# Reading a nanobody interface with acetolactate synthase

The starting design was a 118-residue nanobody (VHH) modelled against acetolactate synthase from Rhodobacterales, with all three CDR loops and part of its framework touching the target.

Target sequence, possibly a single domain: MSRGIRHTAALGGILCWIGAATAAGQEEALAAVPSGLTLALMDKRIEAQPDGSDWARFRFVAPALAEGVGYDVVEGDFAHLCHEVALPDLQDRGRAVAQVVISLSSKELGFGEIQPEIIQFFEAFRIENDRCIWEAF

Starting nanobody: EVQLVESGGGVVQPGGSLRLSCAASGFTFRHYIMYWYRQAAGIERELIATINSVFDGYYVDSVKGRFTISRDNSENTMYLQMNSLRAEDTGLYYCARRNGGRPKEMYWGQGTLVTVSS

The predicted pose of the binder on its target:
Amino acid sequence: MSRGIRHTAALGGILCWIGAATAAGQEEALAAVPSGLTLALMDKRIEAQPDGSDWARFRFVAPALAEGVGYDVVEGDFAHLCHEVALPDLQDRGRAVAQVVISLSSKELGFGEIQPEIIQFFEAFRIENDRCIWEAF
Amino acid sequence: EVQLVESGGGVVQPGGSLRLSCAASGFTFRHYIMYWYRQAAGIERELIATINSVFDGYYVDSVKGRFTISRDNSENTMYLQMNSLRAEDTGLYYCARRNGGRPKEMYWGQGTLVTVSS
Repeated sequence: MSRGIRHTAALGGILCWIGAATAAGQEEALAAVPSGLTLALMDKRIEAQPDGSDWARFRFVAPALAEGVGYDVVEGDFAHLCHEVALPDLQDRGRAVAQVVISLSSKELGFGEIQPEIIQFFEAFRIENDRCIWEAF
Repeated sequence: EVQLVESGGGVVQPGGSLRLSCAASGFTFRHYIMYWYRQAAGIERELIATINSVFDGYYVDSVKGRFTISRDNSENTMYLQMNSLRAEDTGLYYCARRNGGRPKEMYWGQGTLVTVSS
């Protein structure tokens, strides 16, 4: 006489819904950059550093940079992207990093590729207590 | 009034070393990607190395492994350490910064001459 105990309590359904909400939140964060420019995430990476720490790089394309938009227009976007895009993404992935590097480029390019005609700006943030602290090198 | 002033050029034998400096003023140096270009007689300026504001250095193949780009943001200065110099490295060396968002517009220094000869 076997009594089958059927566990109908599937615990897995919660995870799928959370993932969808996170993706929607990222799109909203990109649309809310202080410059008002259109940005797209091109690439993200985790890199080990010689001192044993990890850096995260979040690389974005901002096509308007090719049209004469200067650093002053996008200066506020870096902190916004660190706080509203990079940190949430890293937290969702359970990754701890010492620094976040945000880059904006006028066009897609491979990591480490040199194309002087492609305009790029970079900023680094030290991560402490779940906050992006602007690193003044 | 962005200013870039190169120094450290000179005459050196093949296999020798030089260290170039680029002193920057008139802008917030630490925010900008900086470039080294060189120009041999009768040839267009060529990019040789770049360094971003987070100290990533990149090089063209002809200098990779021999040249090292660096910067000191507290002194508003970029450097180019040139080792294992060859005759083809002879030329005027310029530092540059982009001028706004336009692809071909740069602020240039005056250049410093490097001559590799025996």

Numbering runs sequentially along each chain, not by an antibody scheme. The nanobody sat across the target's Q120–A124 strand and the loop preceding it. Binder residues Y32, I33, N52 and V54 lay against the strand, S53 hydrogen-bonded to its backbone, and D56 paired with target R57. Binder L47, T50, Y58 and R98 met the loop.

All structures and binding changes here were computed, and none was checked by experiment. Each mutant was compared with the parent sequence, meaning the best design up to that point.

## 1. D56G

Due to D56G, the predicted interaction was severely undermined. In CDR2, the aspartate had formed a salt bridge with target R57, and with glycine no reliable pose emerged. Removing the carboxylate probably deprived that arginine of an important partner.

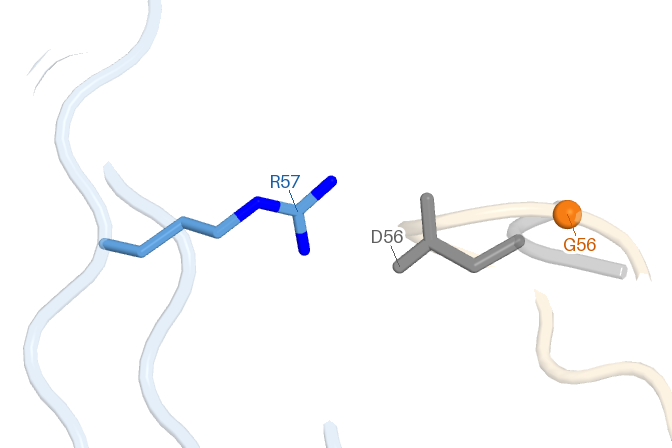
D56G beside target R57, laid onto the parent's pose, with the old side chain gray, the new orange and target residues blue. The close-ups each come from a single predicted structure, whose polar contacts are dashed; a bond that most other predictions lack is treated as absent in the text.

## 2. D56T

With D56T, the complex was expected to form far less readily. The salt bridge to target R57 again gave way to an uncertain pose. Threonine can hydrogen-bond but is uncharged, suggesting that polarity alone could not replace aspartate.

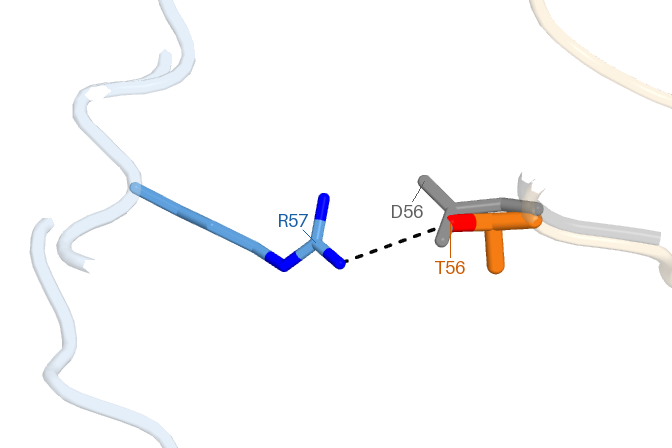
D56T beside target R57.

## 3. I33H

I33H, compared with the parent sequence, was predicted to reduce affinity sharply. The CDR1 isoleucine had rested on target Q120 and F122, whereas the mutant could not be placed with confidence. A rigid, polar ring may have fitted poorly where an aliphatic chain had sat.

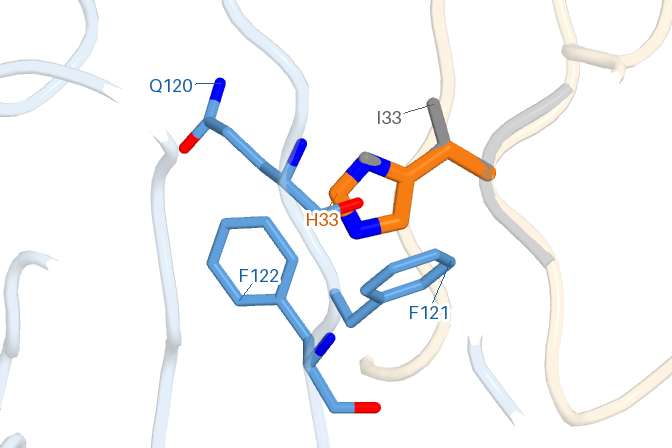
I33H laid onto the parent's pose, with target Q120, F121 and F122.

## 4. N52T

For N52T, the affinity prediction pointed down. This CDR2 position still touched target F122, although binder R30 lost contact with target A136. Threonine branches close to the backbone and may have fitted less comfortably, but the contacts did not settle the cause.

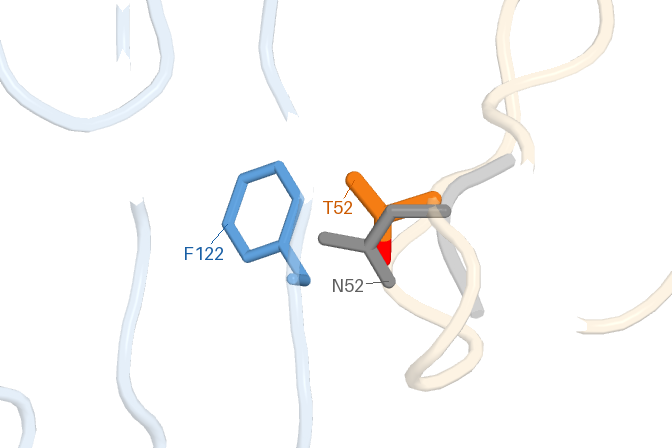
N52T beside target F122.

## 5. I33M

Owing to I33M, the modelled interaction was reinforced. Methionine met the same target residues as isoleucine, Q120 and F122, so its flexible, nonpolar chain perhaps simply fitted them better. Binder R30 again let go of target A136, suggesting that this contact was dispensable. I33M entered the parent sequence.

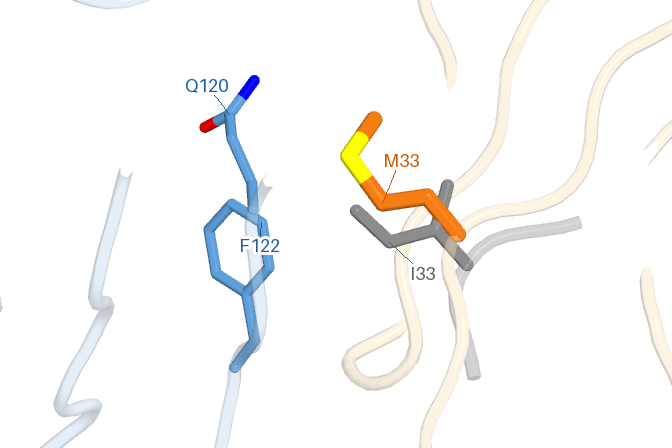
I33M with target Q120 and F122.

## 6. V54M and G100L

When the binder took on V54M and G100L, the complex was predicted to form much less readily. In CDR2, M54 kept valine's contacts with target V101 and F122 but exchanged E123 and A124 for F137. In CDR3, L100 reached target G70, I119 and F121, where glycine had only grazed I119.

The pose shifted: binder Y32 left target F121, and binder M33 traded target F122 for I114 and I119. The extra bulk may have disturbed the fit along the strand, though neither swap could be blamed alone.

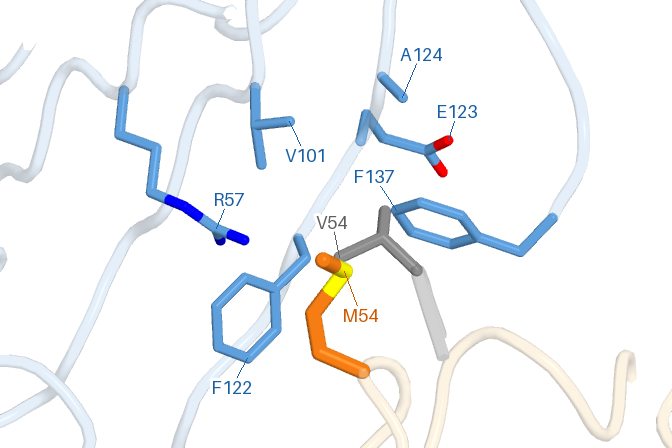
V54M among target R57, V101, F122, E123, A124 and F137.

## 7. Y59R

Relative to the parent sequence, Y59R greatly lowered predicted affinity. The CDR2 tyrosine had only brushed target I114, yet the mutant had no dependable pose. So slight a contact did not explain the loss; the ring may have supported the nanobody's own structure.

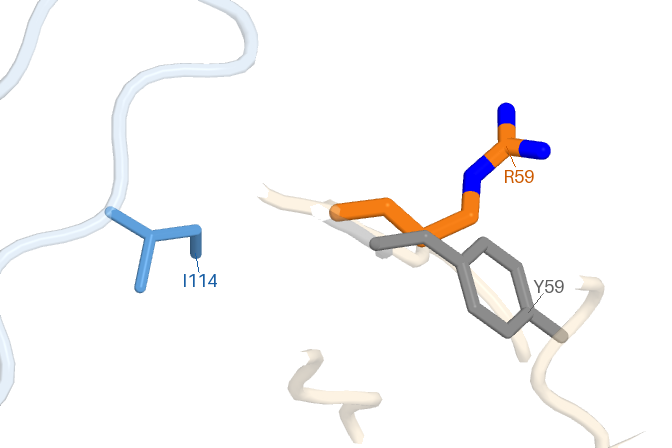
Y59R near target I114.

## 8. F55L and G101K

The pair F55L and G101K registered a rise in computed affinity. Leucine in CDR2 preserved the hydrophobic contact with target F137. In CDR3, glycine had skimmed target A66, E117 and I119, while lysine just reached G68.

Binder V54 gained target F137 and binder P103 gained target A66 and I119, although binder H31 lost a hydrogen bond to target Y71. Better packing by neighbouring residues may explain the gain, but the swaps' contributions could not be separated. Both were carried forward.

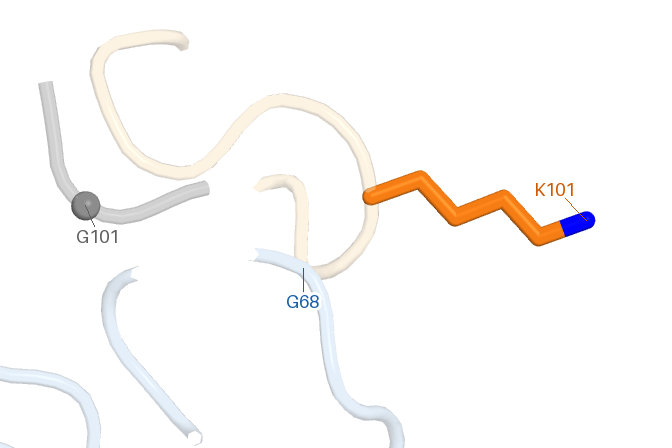
G101K near target G68, with the old binder laid onto the new pose.

## 9. H31K and D56W

As a result of H31K and D56W, the predicted interaction was greatly weakened. H31 in CDR1 had leaned on target Y71 and D56 had paired with target R57; afterwards, no convincing pose was found. Losing the aspartate matched the earlier results at position 56, though the lysine may also have contributed.

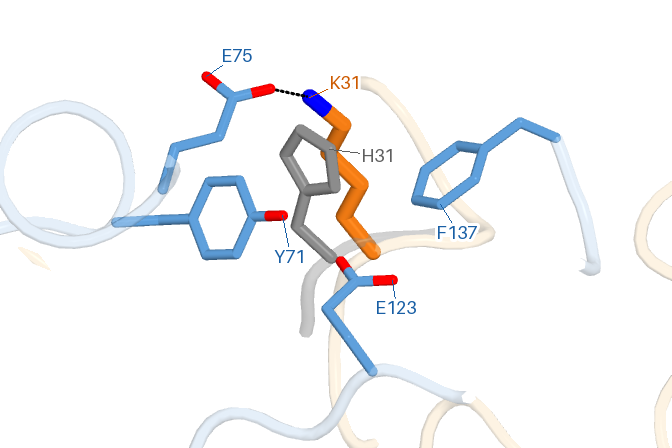
H31K with target Y71, E75, E123 and F137.

## 10. N52Y

Given N52Y, the binder was expected to form its complex far less readily. It adopted a different pose, in which tyrosine lay against target A79 and H80 and hydrogen-bonded to H83. The large ring probably could not fit asparagine's place beside target F122, and the new contacts did not compensate.

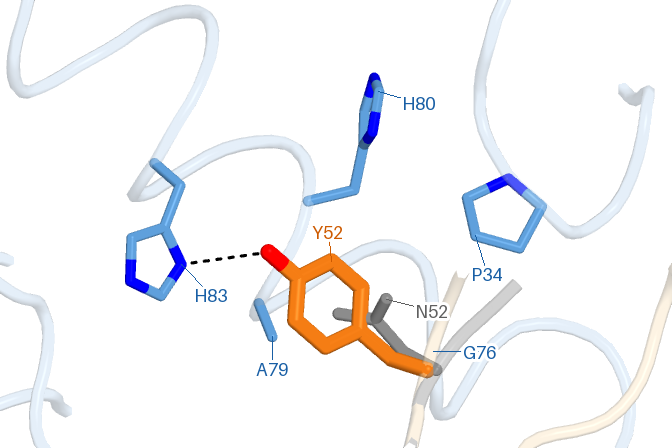
N52Y with target A79, H80 and H83, the old binder laid onto the new pose.

## 11. G100T

G100T, set against the parent sequence, was predicted to enhance affinity. Glycine had made only glancing contact with target G68 and V69, whereas threonine settled against I119 and F121. Binder V54 also picked up target V101. A compact side chain plausibly filled spare room over this hydrophobic patch, and the swap was kept.

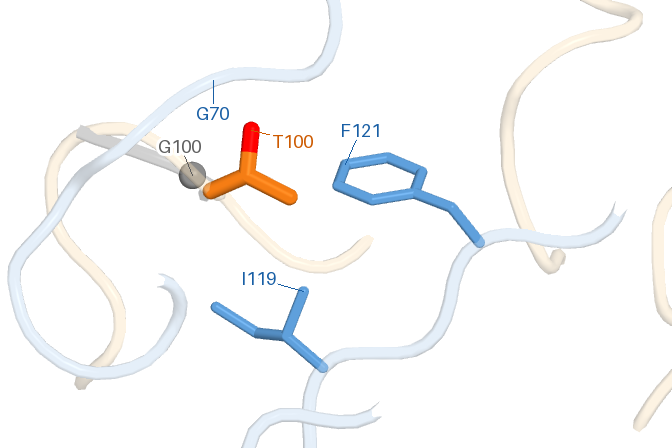
G100T with target G70, I119 and F121.

## 12. Y32R and R98Y

For Y32R with R98Y, computed affinity fell steeply. In CDR1, R32 scarcely reached target F121, on which tyrosine had rested. In CDR3, Y98 touched target P116, E117 and I119 but lacked arginine's hydrogen bond to the P116 backbone. Binder V54, T100 and P103 also lost contacts. Either the weaker aromatic packing or the missing bond could have mattered.

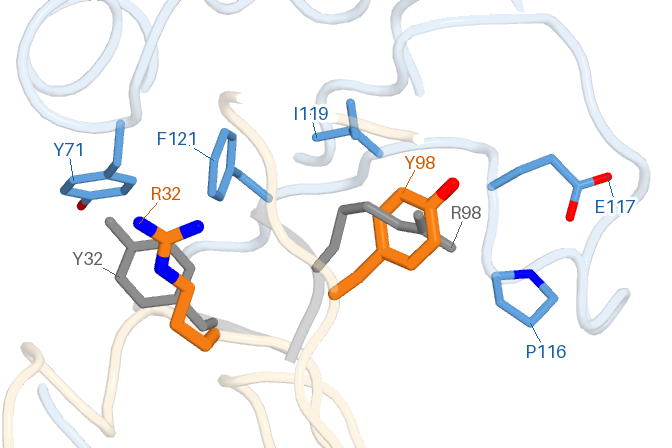
Y32R and R98Y with target Y71, P116, E117, I119 and F121.

## 13. N52M and S53I

Due to N52M and S53I together, the modelled interaction was badly undermined. N52 had touched target F122 while S53 hydrogen-bonded to its backbone, and the mutant had no trustworthy pose. Isoleucine lacks serine's hydroxyl and both swaps add bulk, so either might have disrupted this close approach.

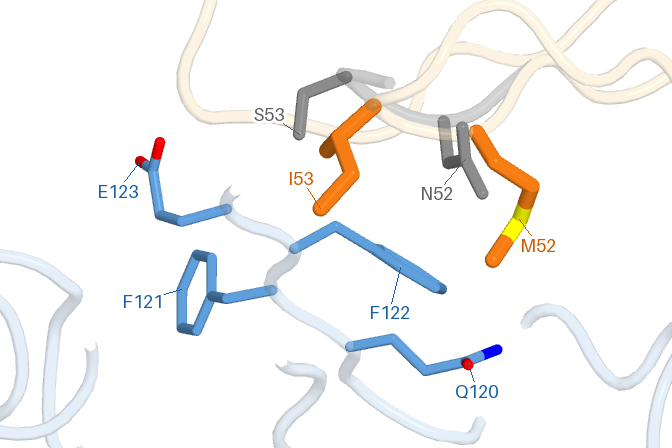
N52M and S53I laid onto the parent's pose, with target Q120 through E123.

## 14. H31Y

Once the binder carried H31Y, its complex was predicted to form much less readily. Tyrosine still met target Y71, but the pose moved and binder V54 lost target V101 and A124. The larger ring may have nudged the nanobody out of position, passing the cost from CDR1 to CDR2.

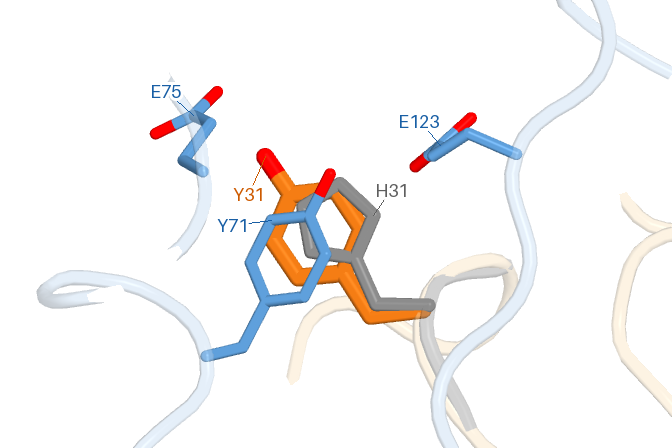
H31Y with target Y71, E75 and E123.

## 15. E105S

E105S was predicted to leave affinity about level with the parent sequence. Neither residue at this CDR3 position touched the target consistently, which probably explains why removing the charge mattered little. The swap was not kept.

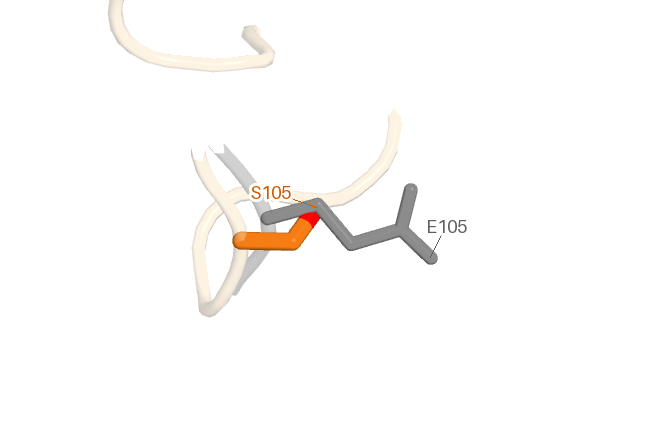
E105S, with no target residue close enough to draw.

## 16. N52P

With N52P, the affinity forecast dropped sharply. Asparagine had sat against target F122, but the proline mutant could not be reliably positioned. Proline restricts the backbone and removes its amide hydrogen, which may have distorted CDR2.

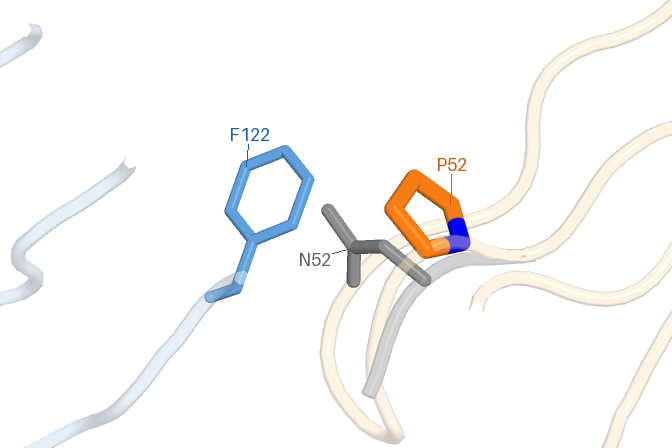
N52P laid onto the parent's pose beside target F122.

## The resulting design

The best design overall was mutant 11, which combined I33M, F55L, G100T and G101K and was predicted to bind far better than the start.

Final nanobody: EVQLVESGGGVVQPGGSLRLSCAASGFTFRHYMMYWYRQAAGIERELIATINSVLDGYYVDSVKGRFTISRDNSENTMYLQMNSLRAEDTGLYYCARRNTKRPKEMYWGQGTLVTVSS

Its interface was modelled with confidence and included a salt bridge from binder K101 to target D72, which had not been evident when the lysine was introduced.

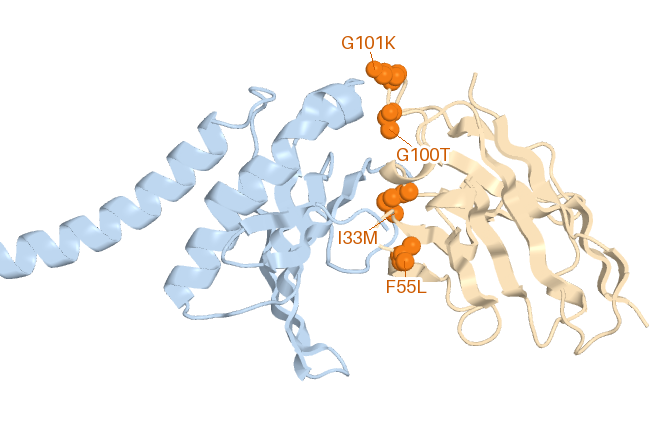
The final complex, with the target pale blue, the binder pale orange and side chains differing from the start as orange spheres.

## What this target wants from a binder

The predictions favored a close fit along the target's Q120–A124 strand, together with aspartate at binder position 56 facing target R57. Flexible, nonpolar methionine suited position 33, and compact threonine at 100 covered target I119 and F121. Asparagine at 52 fared better than every replacement tried.

Evidence from paired swaps was less direct, but it favored keeping an aromatic ring at binder position 32, a small hydroxyl at 53, valine at 54 and arginine at 98 for its backbone hydrogen bond. Leucine at 55, against target F137, and lysine at 101, near target D72, were favored as a pair.

The predictions argued against removing the charge at binder position 56, putting histidine at 33, adding bulk at 31 or 52–54, or replacing Y59 with arginine. They favored modest packing improvements that preserved the pose over new contacts that came with a displaced nanobody.